The target is a TraR/DksA family transcriptional regulator from Nocardioides.

Target sequence: MTLKPTGAQREYLDELRSELLRAAYQRTQQLTSLSPAGLDEDPVQAAHRASVRRILDQVHEALDRMDAGTYGECVACGRLLALLDLRRRPWVDCCDTCARSSV

Starting nanobody binder, numbered sequentially along the chain: EVQLVESGGGLVKPGGSLRLSCAASGFTFSDYYMAWFRQAPGKEREFVSAIGTSGGAGYVDSVKGRFTISRDNAKNSLYLQMNSLRAEDTAVYYCAAFLKTTSSSEVILYWGQGTLVTVSS

Predicted structure:
């Protein structure tokens, strides 16, 4: 199954899009409930805010890839990502091989 | 000042239709993801539908096939077409806007005041 729009693939893509949009809301809500960044912020809380921000950025980038028609392709090597990996972490942008070698 | 103003709510019989609108002002509408949420009496606010800046839409399972979200960036407006309404769709419906992409540390989430939809025979 490819991620470009066919009948069943369109429905699968729509499910992932719904999950990504919900995640964008959830992460945005998390950030608004945390204290604003500032001089008095606890370092543990600052690290948590940064982690939530990083995931939110990945979610936004994944939605951009859906709009561009490139969602589901590893951004480093171009191979299709495993559908199970996308279901578990729909914001992921790299295959396991590229993720291990990119740091 | 940012404002989101919902309209189009009302009383409708089961099986009927309503179209909700949300007029936005005070921000660059095309940069924001837009969403509808609803809150039934005694329940927590829940996600209904969202739409990306380019029109890609998502829905909660219970409304798929019955509700259609849309946006008109030229009119700074968000819409929710609700068909085949059921009693469980009764709720206050809220428009929300949240930032698509940010290079800043600020997180922006705006809410409307809500419009009541009552589905009752």
């Amino acid at each position: 199954m490819t991620l470009k729009p066919t009948g069943a693939q369109r429905e699968y893509l729509d499910e992932l899009r719904s999950e990504l949009l919900r995640a964008a809301y959830q992460r945005t809500q998390q950030l608004t409930s945390l204290s604003p960044a500032g001089l008095d912020e606890d370092p543990v809380q600052a690290a948590h805010r940064a982690s939530v921000r990083r995931i939110l950025d990945q979610v936004h980038e994944a939605l951009d890839r859906m709009d561009a028609g490139t969602y589901g392709e590893c951004v480093a090597c171009g191979r299709l990502l495993a559908l199970l990996d996308l279901r578990r972490r729909p914001w992921v942008d790299c295959c396991d091989t590229c993720a291990r070698s990119s740091v | 000042e940012v404002q989101l103003v919902e309209s189009g709510g009302g009383l409708v019989k089961p099986g009927g239709s309503l179209r909700l609108s949300c007029a936005a002002s005070g921000f660059t509408f095309s940069d924001y993801y837009m969403a509808w949420f609803r809150q039934a009496p005694g329940k927590e606010r829940e996600f209904v539908s969202a739409i990306g800046t380019s029109g890609g839409a998502g829905y909660v399972d219970s409304v798929k096939g019955r509700f259609t979200i849309s946006r008109d960036n030229a009119k700074n407006s968000l819409y929710l077409q609700m068909n085949s309404l059921r009693a469980e769709d009764t709720a206050v419906y809220y428009c929300a806007a949240f930032l698509k992409t940010t290079s800043s540390s600020e997180v922006i989430l705006y809410w409307g005041q809500g419009t009541l939809v009552t589905v009752s025979s």

All structures and effects on binding described here are predicted by computation, and none has been measured.

The first candidate carries two binder mutations, Tyr59→Trp in CDR2 and Ile108→Thr in CDR3. Tyr59 makes a backbone hydrogen bond with target Ser18, while Ile108 only grazes target Thr28. Predicted affinity increases, and the candidate becomes the best design so far. Trp59 keeps the hydrogen bond and Thr108 remains marginal, so the contacts do not explain the gain, and neither mutation can be credited alone.

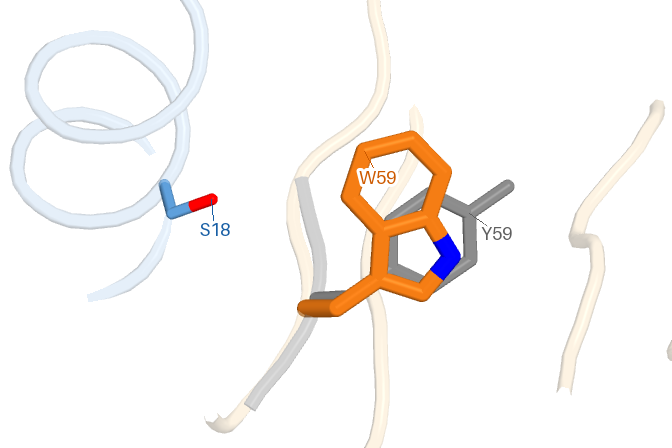
Tyr59→Trp beside target Ser18, with the old side chain in gray, the new one in orange and the target in blue. Dashes in these pictures mark polar contacts in a single prediction; the text counts only contacts that most of the models share.

Ser104→Ala changes a CDR3 residue that shares a backbone hydrogen bond with target Arg53. The mutation is predicted to be harmless but brings no gain, and it is not kept. Ala104 only brushes Arg53, while binder Trp59 picks up packing against target Asp14. The lost bond may be worth little, or the new packing may offset it.

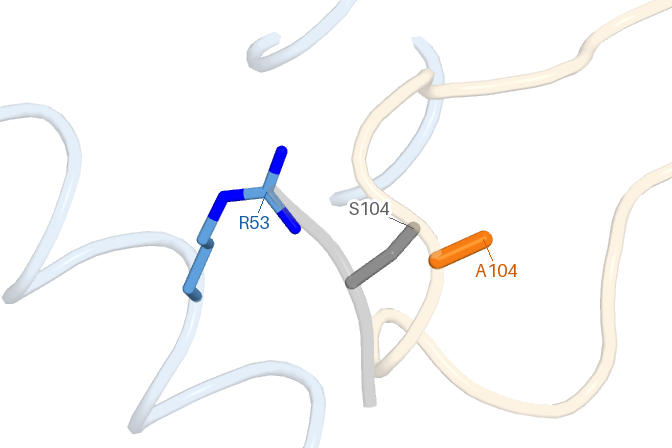
Ser104→Ala with target Arg53.

The next candidate combines Ser54→Arg and Gly58→Thr in CDR2. Ser54 packs against target Asp67 and hydrogen-bonds to it, and Gly58 lightly touches target Ser18 and Leu21. Predicted affinity is far lower, and both mutations are dropped. The binder can no longer be placed reliably on the target, so its contacts are unknown. Either larger residue could crowd the interface.

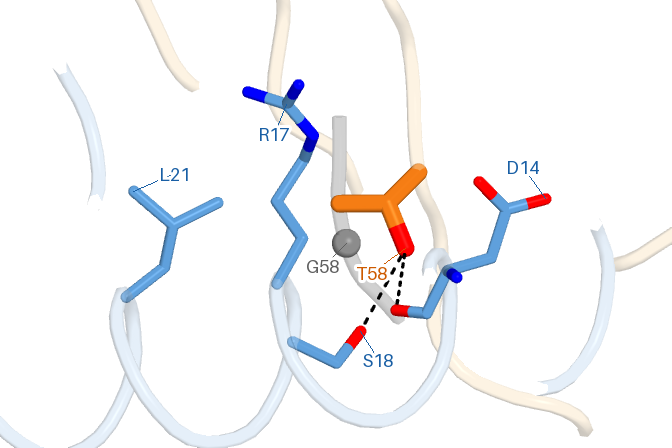
Gly58→Thr with target Asp14, Arg17, Ser18 and Leu21.

Trp59→Gln in CDR2 is paired with Phe98→Ile in CDR3. Trp59 has the backbone hydrogen bond with target Ser18, and Phe98 rests against target Ala24, Tyr25 and Thr28. Together the mutations are predicted to impair binding severely, and the best design so far stands. No dependable model of the complex emerges. Two aromatic rings are removed at once, and this candidate cannot show which loss matters.

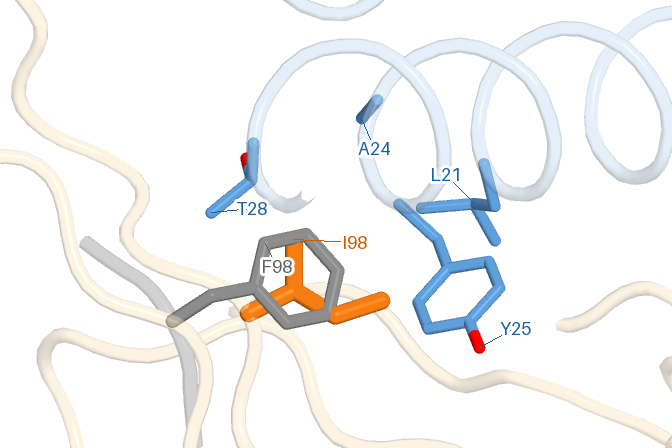
Phe98→Ile with target Leu21, Ala24, Tyr25 and Thr28.

Tyr33→Arg and Ser104→Thr alter CDR1 and CDR3, respectively. Tyr33 lies against target Ala24, His60 and Leu63, and Ser104 has its backbone hydrogen bond with target Arg53. The pair is expected to reduce affinity greatly and is set aside. The binding mode becomes uncertain. A charged arginine may be a poor substitute for a ring on this largely nonpolar patch, although its effect is not separated from that of Thr104.

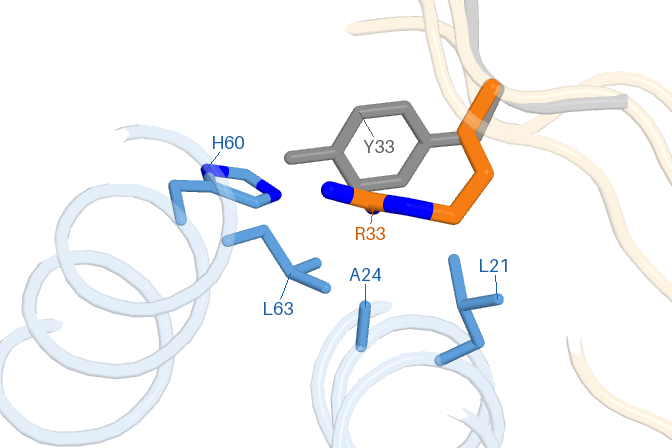
Tyr33→Arg, overlaid on the earlier design's pose, with target Leu21, Ala24, His60 and Leu63.

Gly58→Gln adds a long polar side chain where CDR2 passes close to target Ser18 and Leu21. Predicted affinity decreases sharply, so glycine stays. The modelling finds no convincing placement for the binder. There may be no room for glutamine here, or the loop may need a backbone shape that glycine adopts more easily.

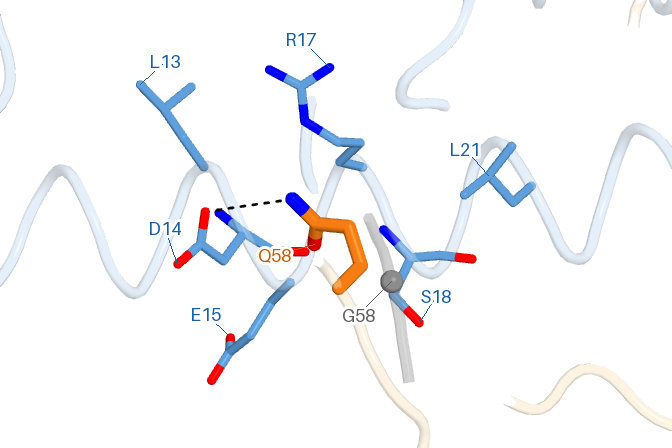
Gly58→Gln among target residues including Asp14, Arg17, Ser18 and Leu21.

Gly58→Gln then appears together with Phe98→Tyr. The glycine borders target Ser18 and Leu21, and the phenylalanine contacts target Ala24, Tyr25 and Thr28. This combination is predicted to be very harmful and is discarded. Its complex is poorly defined. Because Gln58 alone is enough for a large predicted loss, the result says little about the added hydroxyl at position 98.

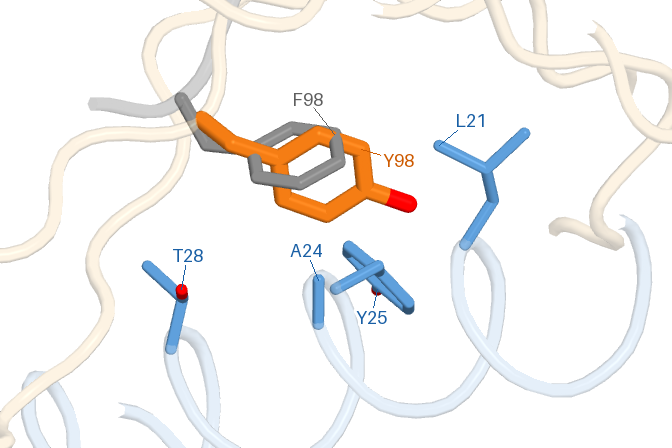
Phe98→Tyr, overlaid on the earlier design's pose, with target Leu21, Ala24, Tyr25 and Thr28.

Gly52→Thr replaces another CDR2 glycine, one in faint contact with target Leu21. The mutation is predicted to improve binding and joins the best design so far. Thr52 lightly touches target Leu21, Leu63 and Asp67. Binder Tyr33 also gains packing against target Leu21, and binder Trp59 against target Asp14. With a methyl and a hydroxyl, threonine suits a spot between leucines and an aspartate, and it may also steady the loop.

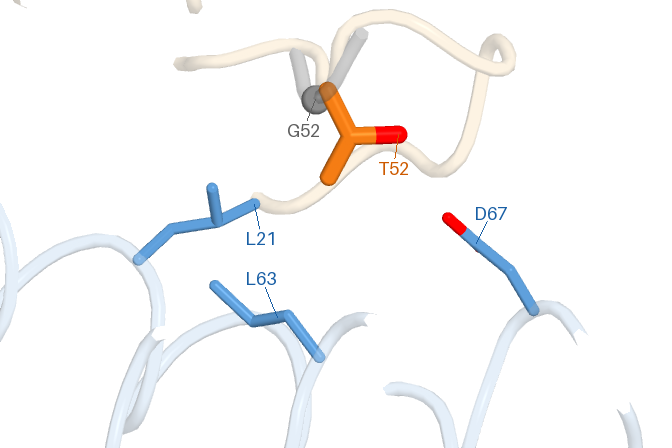
Gly52→Thr with target Leu21, Leu63 and Asp67.

Phe98→Val and Lys100→Thr shorten two CDR3 side chains. Phe98 now sits against target Ala24 and Tyr25, while Lys100 forms a salt bridge with target Asp64 and a backbone hydrogen bond with target His60. Predicted affinity is essentially unchanged, and neither mutation is retained. Val98 packs against target Tyr25 and Thr28, and Thr100 merely skims His60. Binder Tyr33 and Met34 gain backbone hydrogen bonds with Tyr25, but binder Ser54, Val107 and Trp111 lose some packing. Gains around Tyr25 may balance these losses and the missing salt bridge.

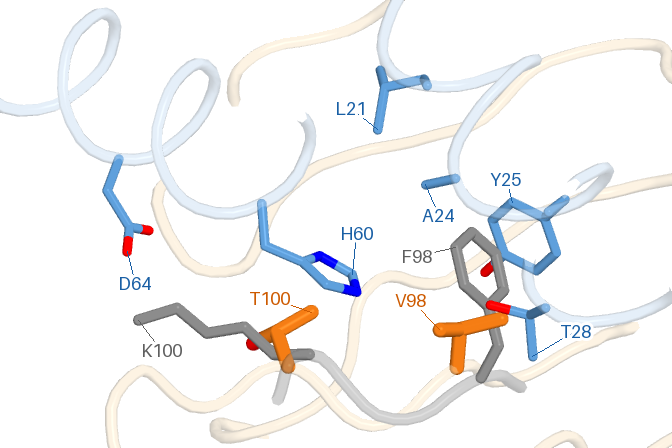
Phe98→Val and Lys100→Thr with target residues including Ala24, Tyr25, Thr28, His60 and Asp64.

Another candidate joins Tyr33→Arg with Ser105→Asp in CDR3. Here Tyr33 contacts target Leu21, His60 and Leu63, and Ser105 makes a backbone hydrogen bond with target Arg53. Predicted affinity is lower, so the pair is rejected. Arg33 hydrogen-bonds to His60, packs against Leu63 and forms a salt bridge with target Asp64, while Asp105 keeps the bond with Arg53. However, position 33 no longer packs against Leu21, binder Lys100 loses its bond with His60, and binder Val107 leaves target Thr32. The new polar contacts apparently do not repay these losses, though either mutation could be responsible.

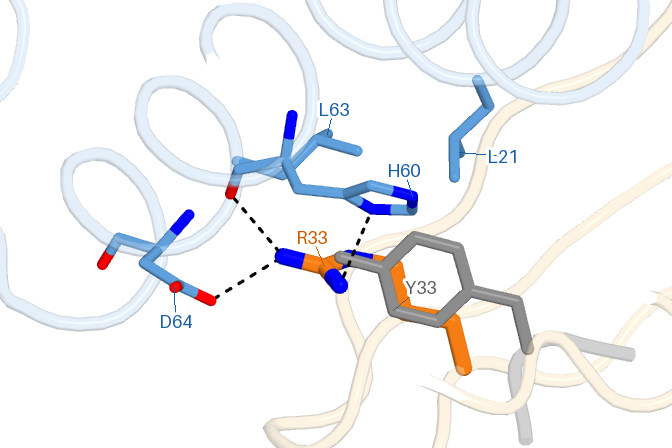
Tyr33→Arg with target Leu21, His60, Leu63 and Asp64.

Gly58→Asn puts a short amide at the position next to target Ser18 and Leu21. It is expected to reduce affinity by a wide margin and is not adopted. No trustworthy bound arrangement is found. Asparagine often tolerates backbone shapes typical of glycine, so the result hints at a lack of space.

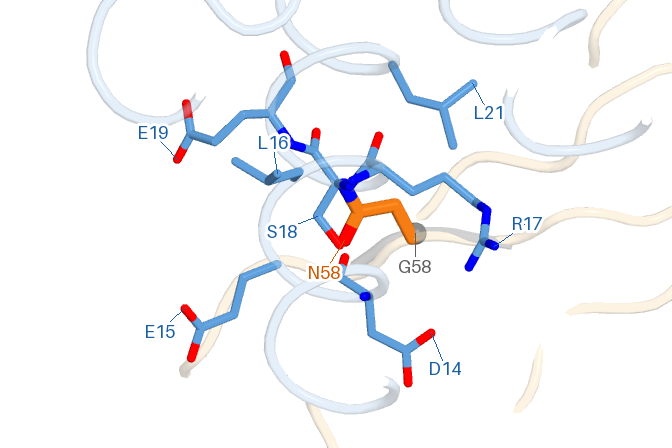
Gly58→Asn, overlaid on the earlier design's pose, with target residues including Asp14, Arg17, Ser18 and Leu21.

Thr102→Ser removes a methyl group in CDR3, where Thr102 hydrogen-bonds to target Arg53 and Asp57 and packs against target Leu56. Predicted affinity holds about level, and threonine remains. Ser102 has only a glancing contact with Asp57, and the backbone hydrogen bond with target His60 passes from binder Lys100 to binder Thr101. This stretch of the loop seems able to rearrange at little cost.

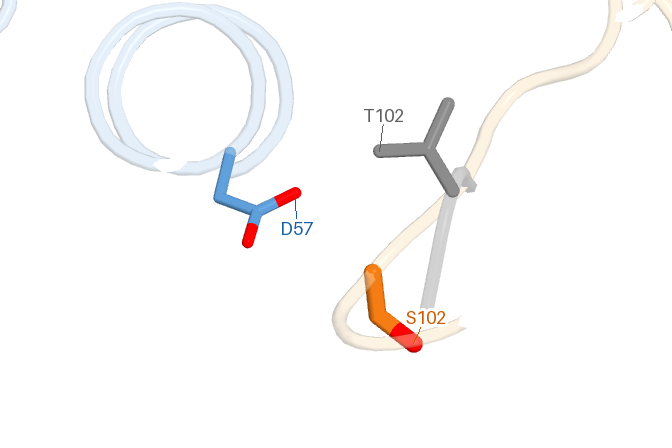
Thr102→Ser beside target Asp57, with the old binder overlaid on the new pose.

Val107→Met lengthens a CDR3 side chain that rests on target Thr28, Leu31 and Thr32. The mutation is predicted to be harmless, with no benefit, and the best design so far is unchanged. Met107 makes no lasting contact with the target, which suggests that the valine's packing is dispensable.

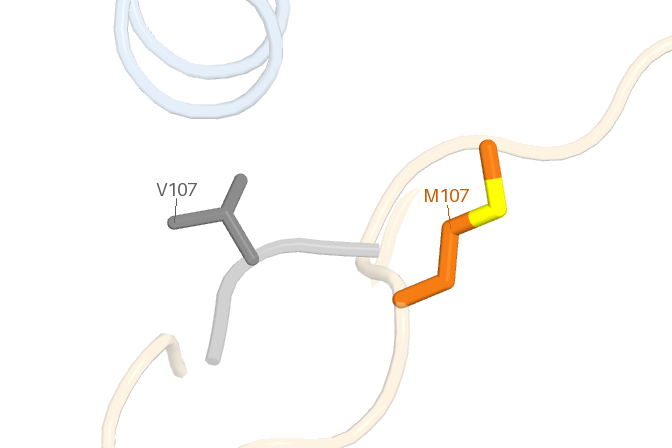
Val107→Met, with the old binder overlaid on the new pose and no target residue near enough to be drawn.

Gly58→Leu introduces a hydrophobic side chain where the glycine grazes target Ser18 and Leu21. Predicted affinity decreases steeply, and the mutation is dropped. The binder has no well-defined position on the target. Leucine fares like the two amides despite the nearby Leu21, pointing to size or backbone geometry more than polarity.

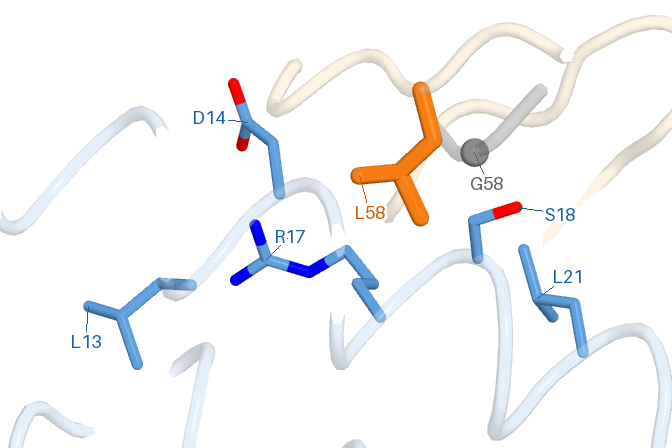
Gly58→Leu with target Leu13, Asp14, Arg17, Ser18 and Leu21.

Thr52→Tyr places an aromatic ring at the CDR2 position that lightly contacts target Leu21, Leu63 and Asp67. This is predicted to be strongly harmful, so Thr52 stays. The complex cannot be modelled with confidence. A space that accepts threonine in place of glycine is probably too small for tyrosine.

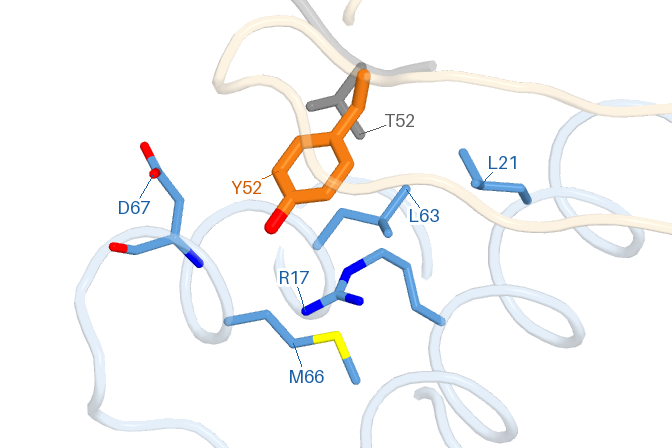
Thr52→Tyr with target Arg17, Leu21, Leu63, Met66 and Asp67.

Ala50→Phe enlarges a CDR2 residue whose methyl group meets target Leu21. Predicted affinity is much lower, and alanine is retained. No reliable bound structure results. Since alanine already reaches the leucine, a phenyl ring would likely push the two surfaces apart.

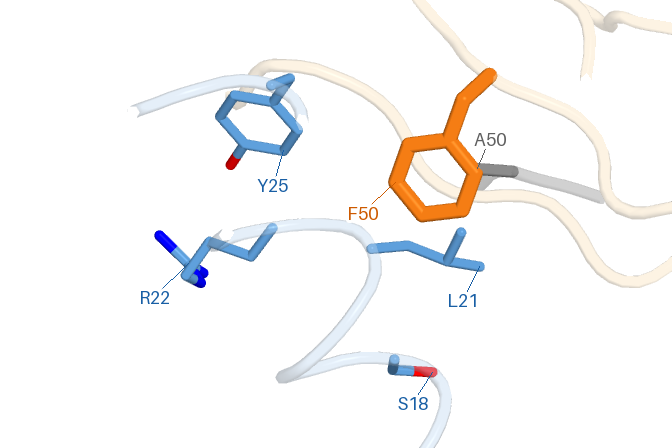
Ala50→Phe with target Ser18, Leu21, Arg22 and Tyr25.

Ala50→Ile comes with Lys100→Asn. Ala50 contacts target Leu21, and Lys100 bonds with target His60 and Asp64. The candidate is predicted to impair binding greatly and is not carried forward. Ile50 still packs against Leu21, but Asn100 loses the salt bridge and only brushes His60, and binder Tyr33 also loses its packing against that histidine. Added bulk at position 50, the lost charge pair or both may account for the result.

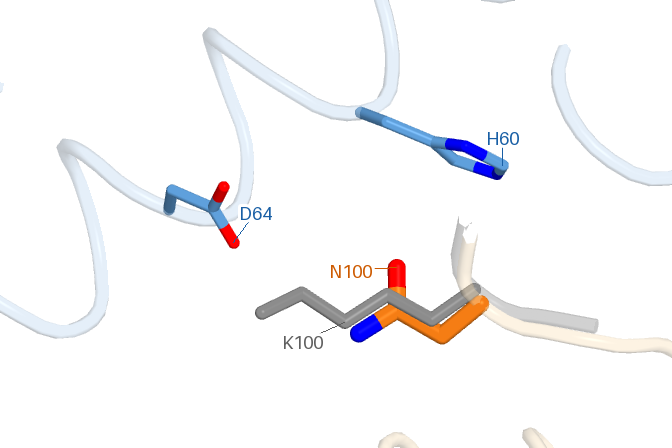
Lys100→Asn with target His60 and Asp64.

Ala57→His and Gly58→Thr change adjacent CDR2 residues. Both lightly touch target Leu21, with Ala57 also near target Arg17 and Gly58 near target Ser18. Predicted affinity decreases greatly, and neither is kept. The binder's placement is unresolved. The result fits the apparent need for glycine at position 58 and leaves the effect of His57 unknown.

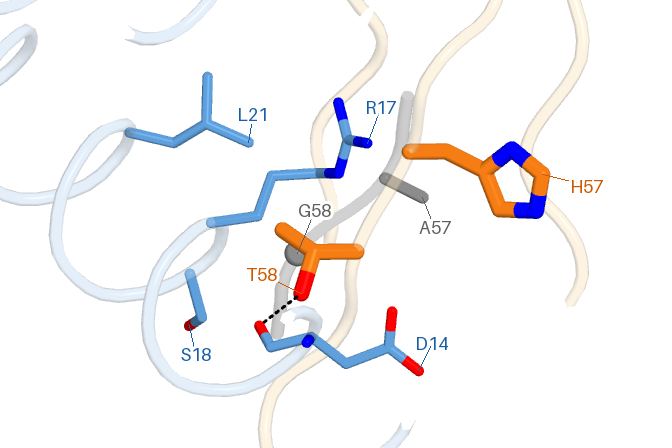
Ala57→His and Gly58→Thr with target Asp14, Arg17, Ser18 and Leu21.

Phe98→Ile, on its own, replaces the CDR3 ring that lies against target Ala24 and Tyr25. The mutation is expected to enhance affinity and is kept. Ile98 retains both contacts and adds target Thr28. Binder Tyr33 and Ala35 gain backbone hydrogen bonds with Tyr25, and Ala35 packs against it, while binder Trp111 loses its packing there and binder Val107 leaves target Thr32. A smaller, branched side chain may let Tyr25 settle closer to CDR1, as the candidate containing Val98 also suggests. The earlier predicted loss with Trp59→Gln and Phe98→Ile therefore probably reflects Gln59, although that candidate also lacks Thr52.

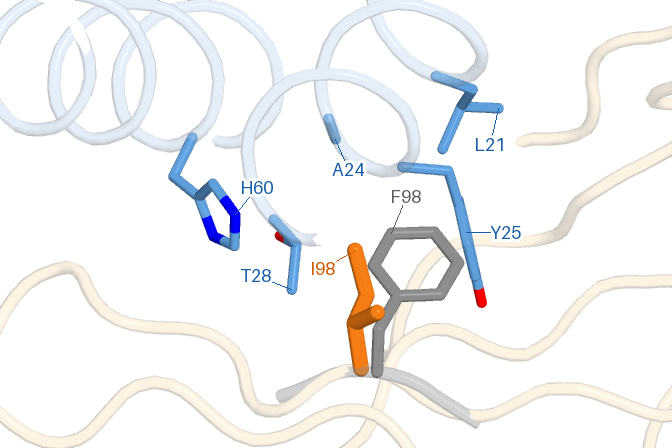
Phe98→Ile with target Leu21, Ala24, Tyr25, Thr28 and His60.

The best design overall carries Gly52→Thr, Tyr59→Trp, Phe98→Ile and Ile108→Thr. Its predicted affinity is far higher than that of the starting design, and its interface is modelled with moderate confidence.

Final sequence: EVQLVESGGGLVKPGGSLRLSCAASGFTFSDYYMAWFRQAPGKEREFVSAITTSGGAGWVDSVKGRFTISRDNAKNSLYLQMNSLRAEDTAVYYCAAILKTTSSSEVTLYWGQGTLVTVSS

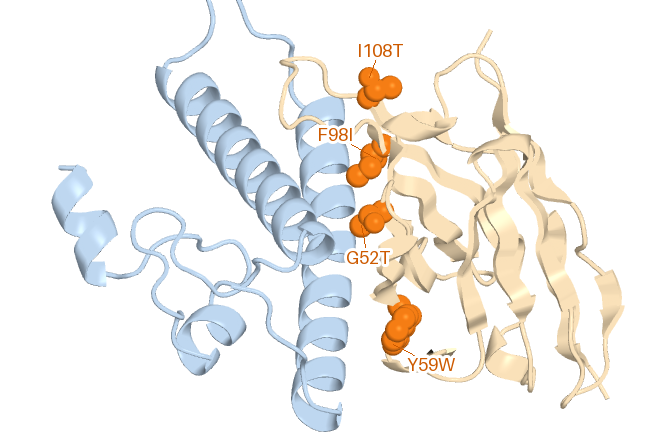
The whole final complex, with the target in pale blue, the binder in pale orange and the side chains that differ from the start as orange spheres.

The predictions favor a binder that fits closely around Leu21, Ala24, Tyr25 and Thr28 on the target's helical surface. Target Tyr25 is central, surrounded by binder Ala35, Phe37, Ile98 and Leu109 and held by backbone hydrogen bonds with binder Tyr33, Ala35 and Ala96. At position 98, branched aliphatic isoleucine is preferred to phenylalanine. Near target Leu21, the favored binder residues are small: alanine at 50, glycine at 58 and threonine at 52, which hydrogen-bonds to target Asp67 in the final model.

Around this core, the predictions support keeping the aromatic binder residues Tyr33, against target His60 and Leu63, and Trp59, against target Asp14, along with small Ser54 beside target Asp67, though the evidence comes from paired mutations. Binder Lys100 supplies a positive charge for target Asp64, but one candidate loses that salt bridge with no net predicted cost. Binder positions 102, 104 and 107 tolerate the modest changes tried singly. The clearest changes to avoid are replacing Gly58 and putting large rings at positions 50 or 52, each of which is predicted to impair binding severely.